Designing a minibinder for a GAF domain-containing protein

The target is a GAF domain-containing protein from Verrucomicrobiota, possibly just one domain of it: MAAKKQMERTRALLAKVRQVSTQDYFQALCLDTSGDLDVDQTSVWTFDANLQKVECQCGYDALTEKFSRHQVLRQQDCPRYFRAIVEENYVCAPDVADHLATREFLESYFKPNGIVSLLDFIMHEDAVPFGIICCENRRGIRQWSDADRNYLRSIATLTSFLFLPAARV

The starting binder is: GREEVARMAREAKRALEELLASKREVVRADPNDKRALWLVDKSEGGIELVDGISRALANGDPVDLAANRGLFEYILEWVGHANQ

Here is the predicted structure of the unmutated complex.
């Protein structure tokens, strides 16, 4: 197995956290995750205040090397996914057609985008759901390893340092 | 240099360990404290992150010294806010 680099772009930008835009950070995260995990695409989504939708703030397609943004997924269209990601902190679907949380939007989202496999991890800001890091494969079903899940936990942890916790009075 | 950044990594780790111990005590007193549970989880993950960098430094592996210096300074600030 080729040795993986560990979040080099993401760490470099966090070192300059006071000068870094959130968009620049999300692009670095997507590039690092796509390269380090060898996944076809990585994206970062943020929740609205009521957890009724997520909006893609940055998507990176490693096969075309293009960034994207603004796609929206609504809780009313995939309620099991929203419940699973919020309550369980991650969704691991080697085959998106077979997982209860992902098959609800198979026809509307996964098939049109050619996505067959998914590993998603939640991010919190001061213990409140903030967003989701998504890893998705189009080239086939992927059995996500413990190392894959630990990677996403680690980069979600790194992302938590982007936001200083609220000072207690 | 490498030794200075390694020292900063140890300082960042100690700060995270102190935060972790403090927030574990809060969780013991109130297992439903969501912020404390979150801080326990993030402190554990932060320690793993810092340990990985320390191992790379000790092994002589290439490490971006300027970036990691900034990261460790920021982690100390982060911990300071979490303790307040």
């Amino acid at each position: 197995m080729a040795a993986k680099k560990q979040m080099e772009r993401t760490r470099a930008l966090l070192a300059k956290v006071r000068q870094v835009s959130t968009q620049d950070y999300f692009q670095a995260l997507c590039l690092d995750t796509s390269g380090d995990l060898d996944v076809d695409q990585t994206s970062v989504w943020t929740f609205d205040a009521n957890l009724q939708k997520v909006e893609c703030q940055c998507g990176y397609d490693a096969l075309t090397e293009k960034f994207s943004r603004h796609q929206v997924l609504r809780q009313q269209d995939c309620p099991r996914y929203f419940r699973a990601i919020v309550e369980e902190n991650y969704v691991c679907a080697p085959d998106v057609a077979d997982h209860l949380a992902t098959r609800e939007f198979l026809e509307s989202y996964f098939k049109p985008n050619g996505i067959v496999s998914l590993l998603d991890f939640i991010m919190h800001e001061d213990a409140v759901p903030f967003g989701i890091i998504c890893c998705e494969n189009r080239r086939g079903i992927r059995q996500w390893s413990d190392a894959d899940r630990n990677y996403l936990r680690s980069i979600a942890t790194l992302t938590s340092f982007l936001f200083l916790p609220a000072a207690r009075v | 240099g490498r030794e200075e950044v390694a020292r900063m990594a140890r300082e960042a780790k100690r700060a995270l360990e102190e935060l972790l111990a403090s927030k574990r005590e809060v969780v013991r007193a109130d297992p439903n404290d969501k912020r404390a549970l979150w801080l326990v989880d993030k402190s554990e993950g932060g320690i793993e992150l810092v340990d990985g960098i320390s191992r790379a430094l000790a092994n002589g592996d290439p490490v971006d010294l300027a970036a990691n210096r900034g990261l460790f300074e920021y982690i100390l600030e982060w911990v300071g806010h979490a303790n307040q």

Every structure and binding effect described here is a computational prediction, not a measurement.

What does K34R in the binder do to predicted binding? Nothing. Lysine and arginine are both positive, and either one only grazes target A127 from the binder's second helix. The starting design remains the running best.

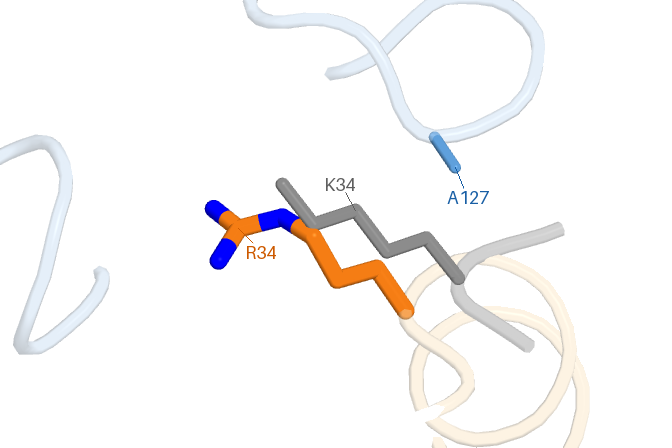
K34R near target A127, with the old side chain gray, the new one orange and target residues blue. Only one of the repeated predictions is pictured each time, with dashes for its possible hydrogen bonds; the text follows the consensus of the predictions, so the two can differ.

Does R35L leave predicted affinity intact? No, it drops sharply. Binder R35, in the second helix, forms a salt bridge with target D126 and a hydrogen bond to the backbone of target A166. Leucine's side chain can make neither, a plausible cause, though the mutant cannot be placed reliably on the target.

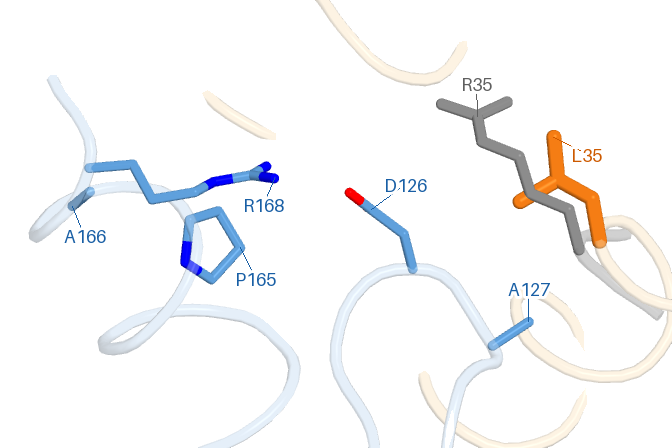
R35L with target D126, A127, P165, A166 and R168.

Would A67L hurt binding? Yes, it is predicted to. Binder A67, in the third helix, rests against target A12. Leucine may be too bulky there, but the mutant's modelled position is too uncertain to show it.

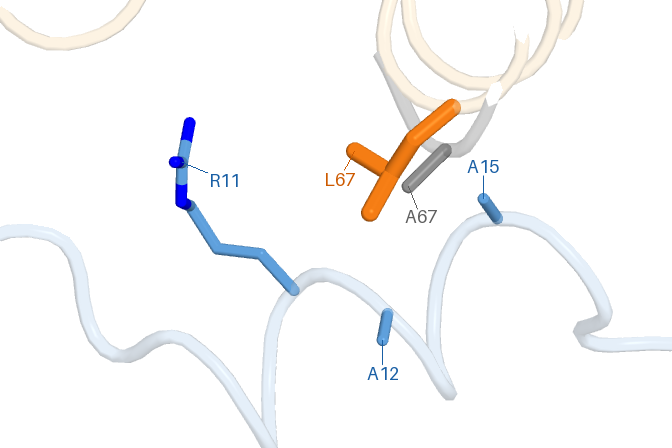
A67L with target R11, A12 and A15.

Say whether E77N raises predicted binding. It doesn't; it lowers it. From the third helix, binder E77 pairs with target R18 and touches target L164. Shorter, neutral asparagine cannot form a salt bridge, which may explain the loss, although this mutant also lacks a trustworthy placement.

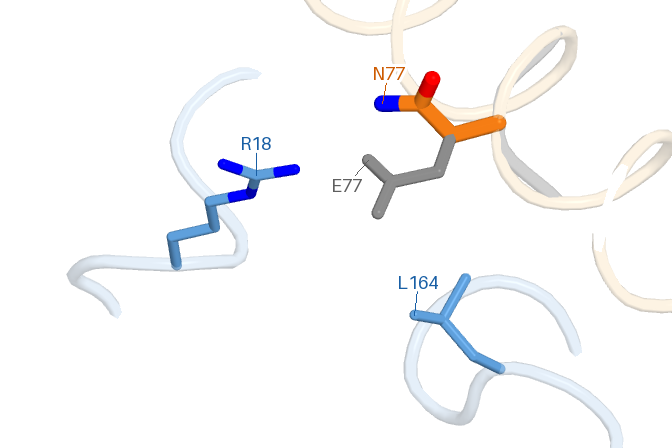
E77N laid onto the earlier design's pose, with target R18 and L164.

What verdict describes the predicted effect of K42E? Improvement. Binder K42, in the second helix, merely leans against target T157 and S160, whereas glutamate hydrogen-bonds to both. Their hydroxyls suit a carboxylate, which probably outweighs the backbone hydrogen bonds that binder R35 and Y74 lose to target A166 and F161. This mutant becomes the running best.

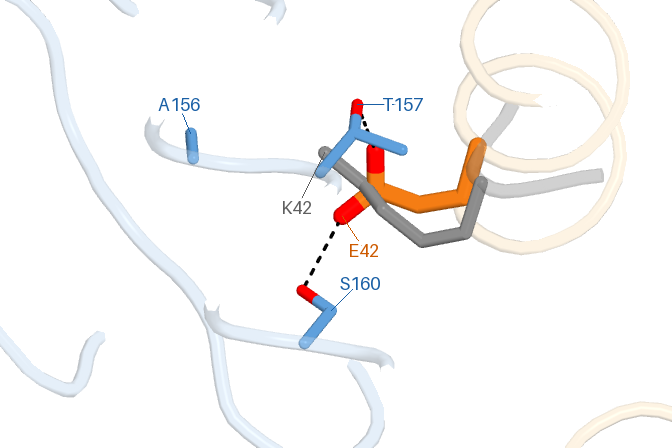
K42E with target A156, T157 and S160.

Is predicted affinity preserved with Y74I? It actually increases. Binder Y74, in the third helix, now lies against target V17 and L162. Isoleucine keeps both and adds target F161, suggesting that a compact, nonpolar side chain fits this greasy patch better than a ring with a hydroxyl. The running best becomes K42E/Y74I.

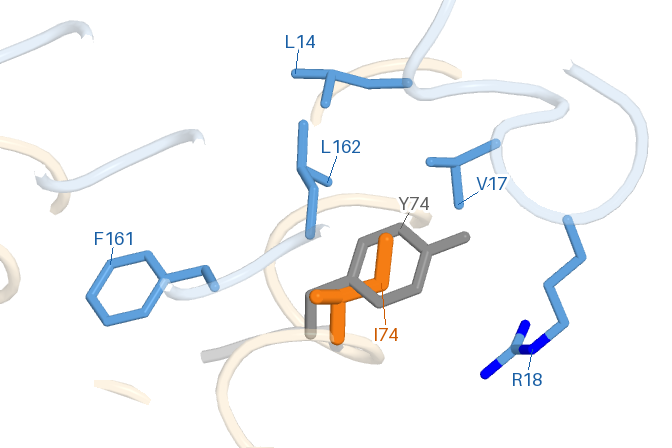
Y74I with target L14, V17, R18, F161 and L162.

Would R35L hurt binding on this new background? Yes, a decline is predicted. Leucine still touches target D126 and A127 but gives up the salt bridge with D126. Nonpolar contact appears to be a poor substitute for the charge pair, so arginine stays.

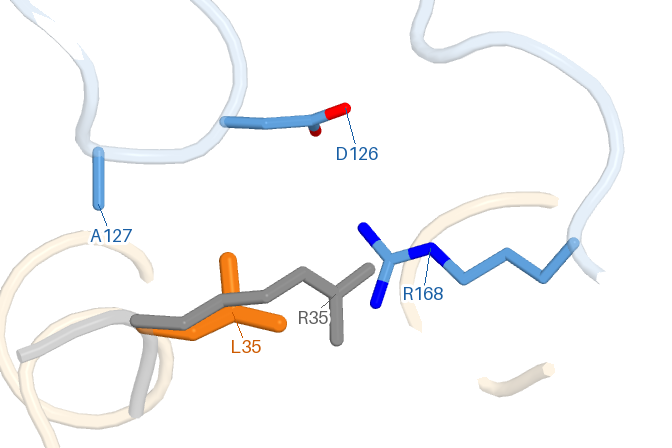
R35L with target D126, A127 and R168.

Say whether L49M strengthens predicted binding. It does, by a large margin. Binder L49, in the second helix, has no lasting contact with the target, while the longer, flexible methionine reaches target S154, T157 and L158. Binder A66 also settles against target A15, and binder A67 against target L14 and A15, so filling this gap seems to seat the third helix too. K42E/L49M/Y74I is now the running best.

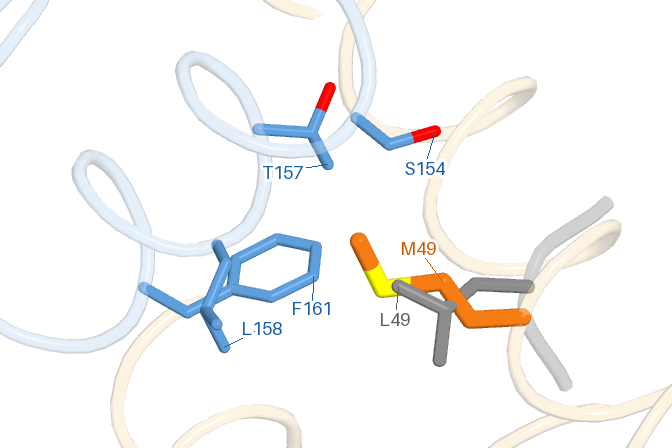
L49M with target S154, T157, L158 and F161.

Sum up the predicted consequence of E42V. A steep decline. Valine cannot keep glutamate's hydrogen bonds to target T157 and S160. It touches target F161 instead, and the binder shifts, taking its M49 off target T157. Those hydrogen bonds probably help hold the binder in register.

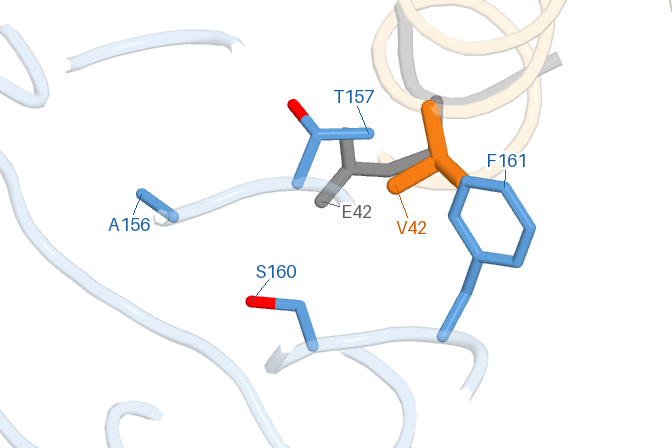
E42V with target A156, T157, S160 and F161.

Does predicted affinity survive I75L? No, it falls a long way. Either side chain at this third-helix position touches target F161, so the local contact does not explain the result. Elsewhere, binder A67 leaves target L14 and binder E73 loses its salt bridge with target R18, hinting that the different branching nudges the helix.

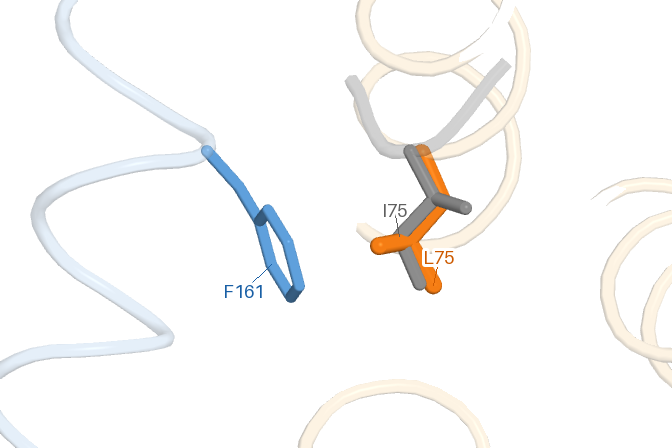
I75L with target F161.

Would A67L harm binding now that the binder carries M49? Yes, it is predicted to, badly. Alanine nestles against target L14 and A15, whereas leucine meets target R11 and A12. Binder A66 and L71 lose their contacts with target A15 and L14, as though the extra bulk props the helices apart.

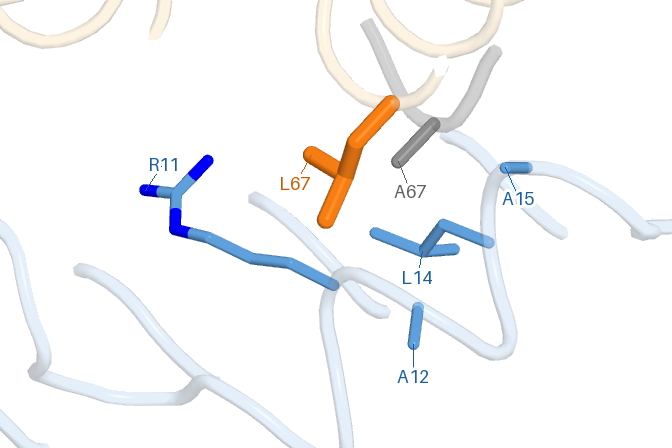
A67L with target R11, A12, L14 and A15.

Say whether I74V raises predicted binding. It doesn't; binding is about flat. Valine retains target V17 and L162 and loses F161, while binder E44 gains a salt bridge with target R153. Either branched side chain seems adequate, so the F161 contact alone may not explain isoleucine's edge over tyrosine. The running best keeps I74.

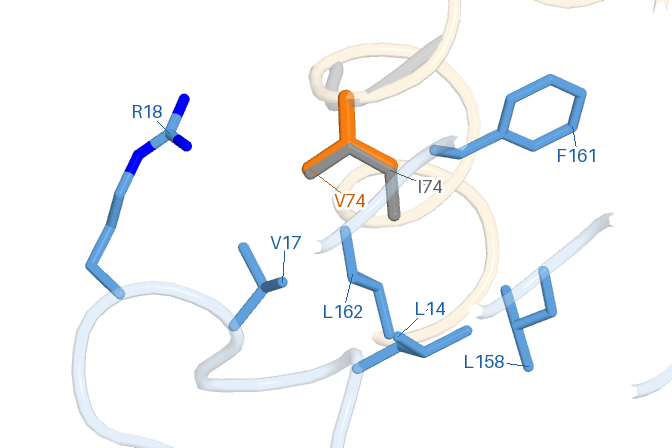
I74V with target L14, V17, R18, L158, F161 and L162.

In brief, what is the predicted effect of E48A? Essentially none. Binder E48, in the second helix, forms a salt bridge with target R153 in the starting design but only brushes it in the running best. Alanine makes no steady contact, and apparently little is lost. The change is not carried forward.

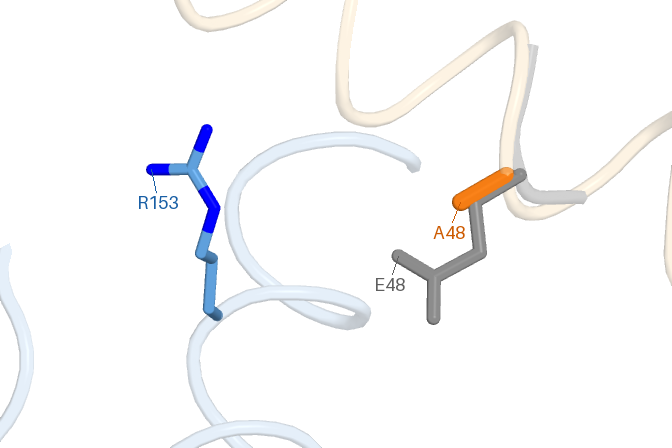
E48A with target R153.

Does L71F leave predicted affinity intact? No, it drops. Binder L71, in the third helix, touches target L14, and phenylalanine adds target L158 and F161. However, binder A66 and A67 come away from the target helix bearing L14 and A15. The ring seems to gain its contacts at the expense of its neighbors' close fit.

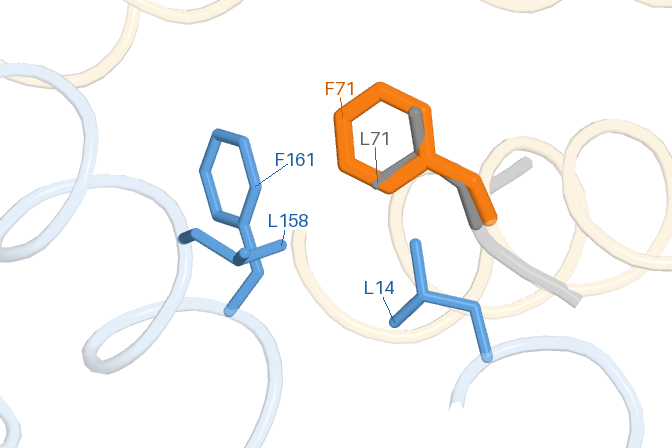
L71F with target L14, L158 and F161.

Would A67M hurt binding? Yes, the predicted loss is large. Methionine gives up alanine's contacts with target L14 and A15 and finds no stable replacement, while binder A66 and L71 also let go of those residues. Flexibility does not appear to make up for size here.

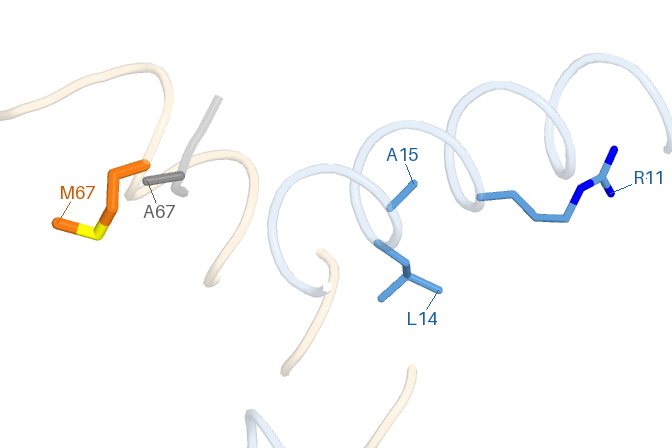
A67M with target R11, L14 and A15.

Say whether A67Y raises predicted binding. It doesn't; it lowers it greatly. Tyrosine touches target R11 and L14 but not A15, and binder M49 slips from target S154 and L158 while picking up F161. As with leucine and methionine, the likely problem is lack of room.

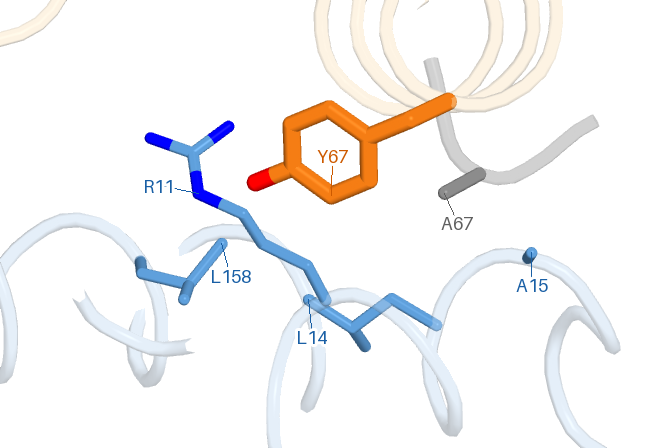
A67Y with target R11, L14, A15 and L158.

How would you sum up the predicted effect of R35G? A large decline. Glycine loses the salt bridge with target D126 and scarcely reaches target A127, and the distant binder residues A66 and A67 lose their contacts too. Besides removing the charge, glycine may loosen the second helix.

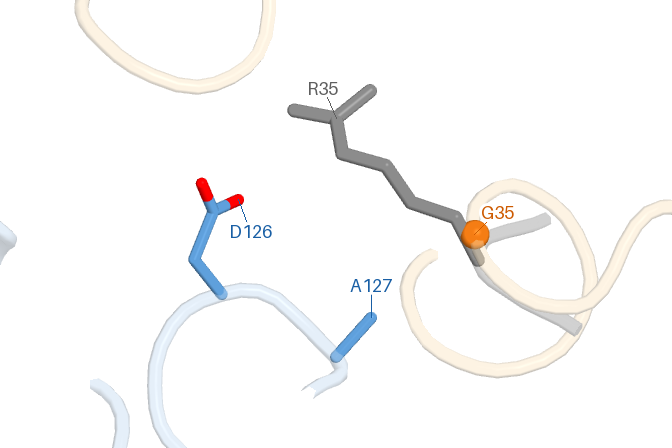
R35G with target D126 and A127.

Does E73Q preserve predicted affinity? Yes, it is about the same. Binder E73, in the third helix, forms a salt bridge with target R18, while neutral glutamine only skims target V17 and R18. Binder E77 still pairs with R18, which may make E73's charge dispensable. The change is not adopted.

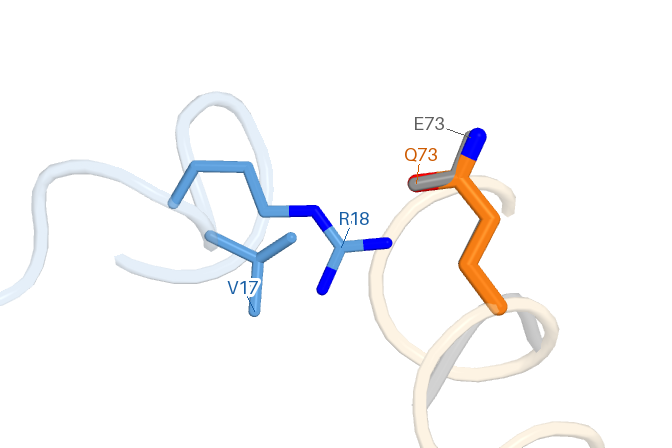
E73Q with target V17 and R18.

The best design overall is K42E/L49M/Y74I, confidently modelled and predicted to bind far better than the start: GREEVARMAREAKRALEELLASKREVVRADPNDKRALWLVDESEGGIEMVDGISRALANGDPVDLAANRGLFEIILEWVGHANQ

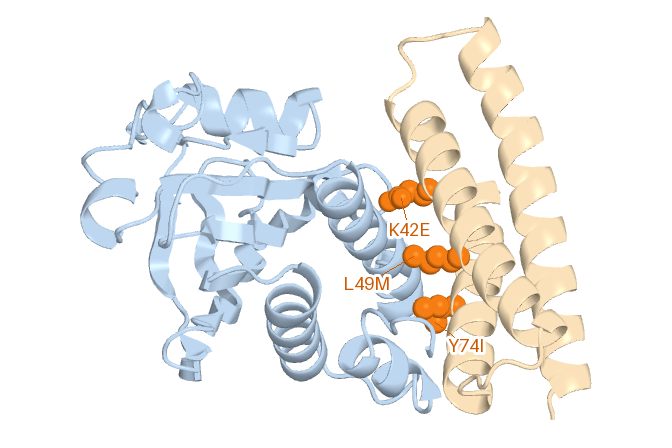
The whole final complex, with the target pale blue, the binder pale orange and the side chains that differ from the start as orange spheres.

What does this target want from a binder? The predictions favor a closely fitted nonpolar center. That means methionine at binder position 49, reaching target S154, T157 and L158, and isoleucine or valine at 74, against target V17 and L162. It also means keeping binder I75 against target F161, L71 against target L14, and the small A67 against target L14 and A15. Binder W38 and W78 add aromatic contacts, the former with target H124, D126, A127 and S160 and the latter with target F161 and L164, though neither is tested by a change.

Around that center, the predictions favor matched polar partners: arginine at binder 35 for target D126, glutamate at 42 for target T157 and S160, and, less certainly, glutamate at 77 for target R18. Binder positions 34, 48 and 73 tolerate the changes tried. The predictions argue against extra bulk at 67 or 71, leucine at 75, and giving up the charged side chains at 35, 42 or 77.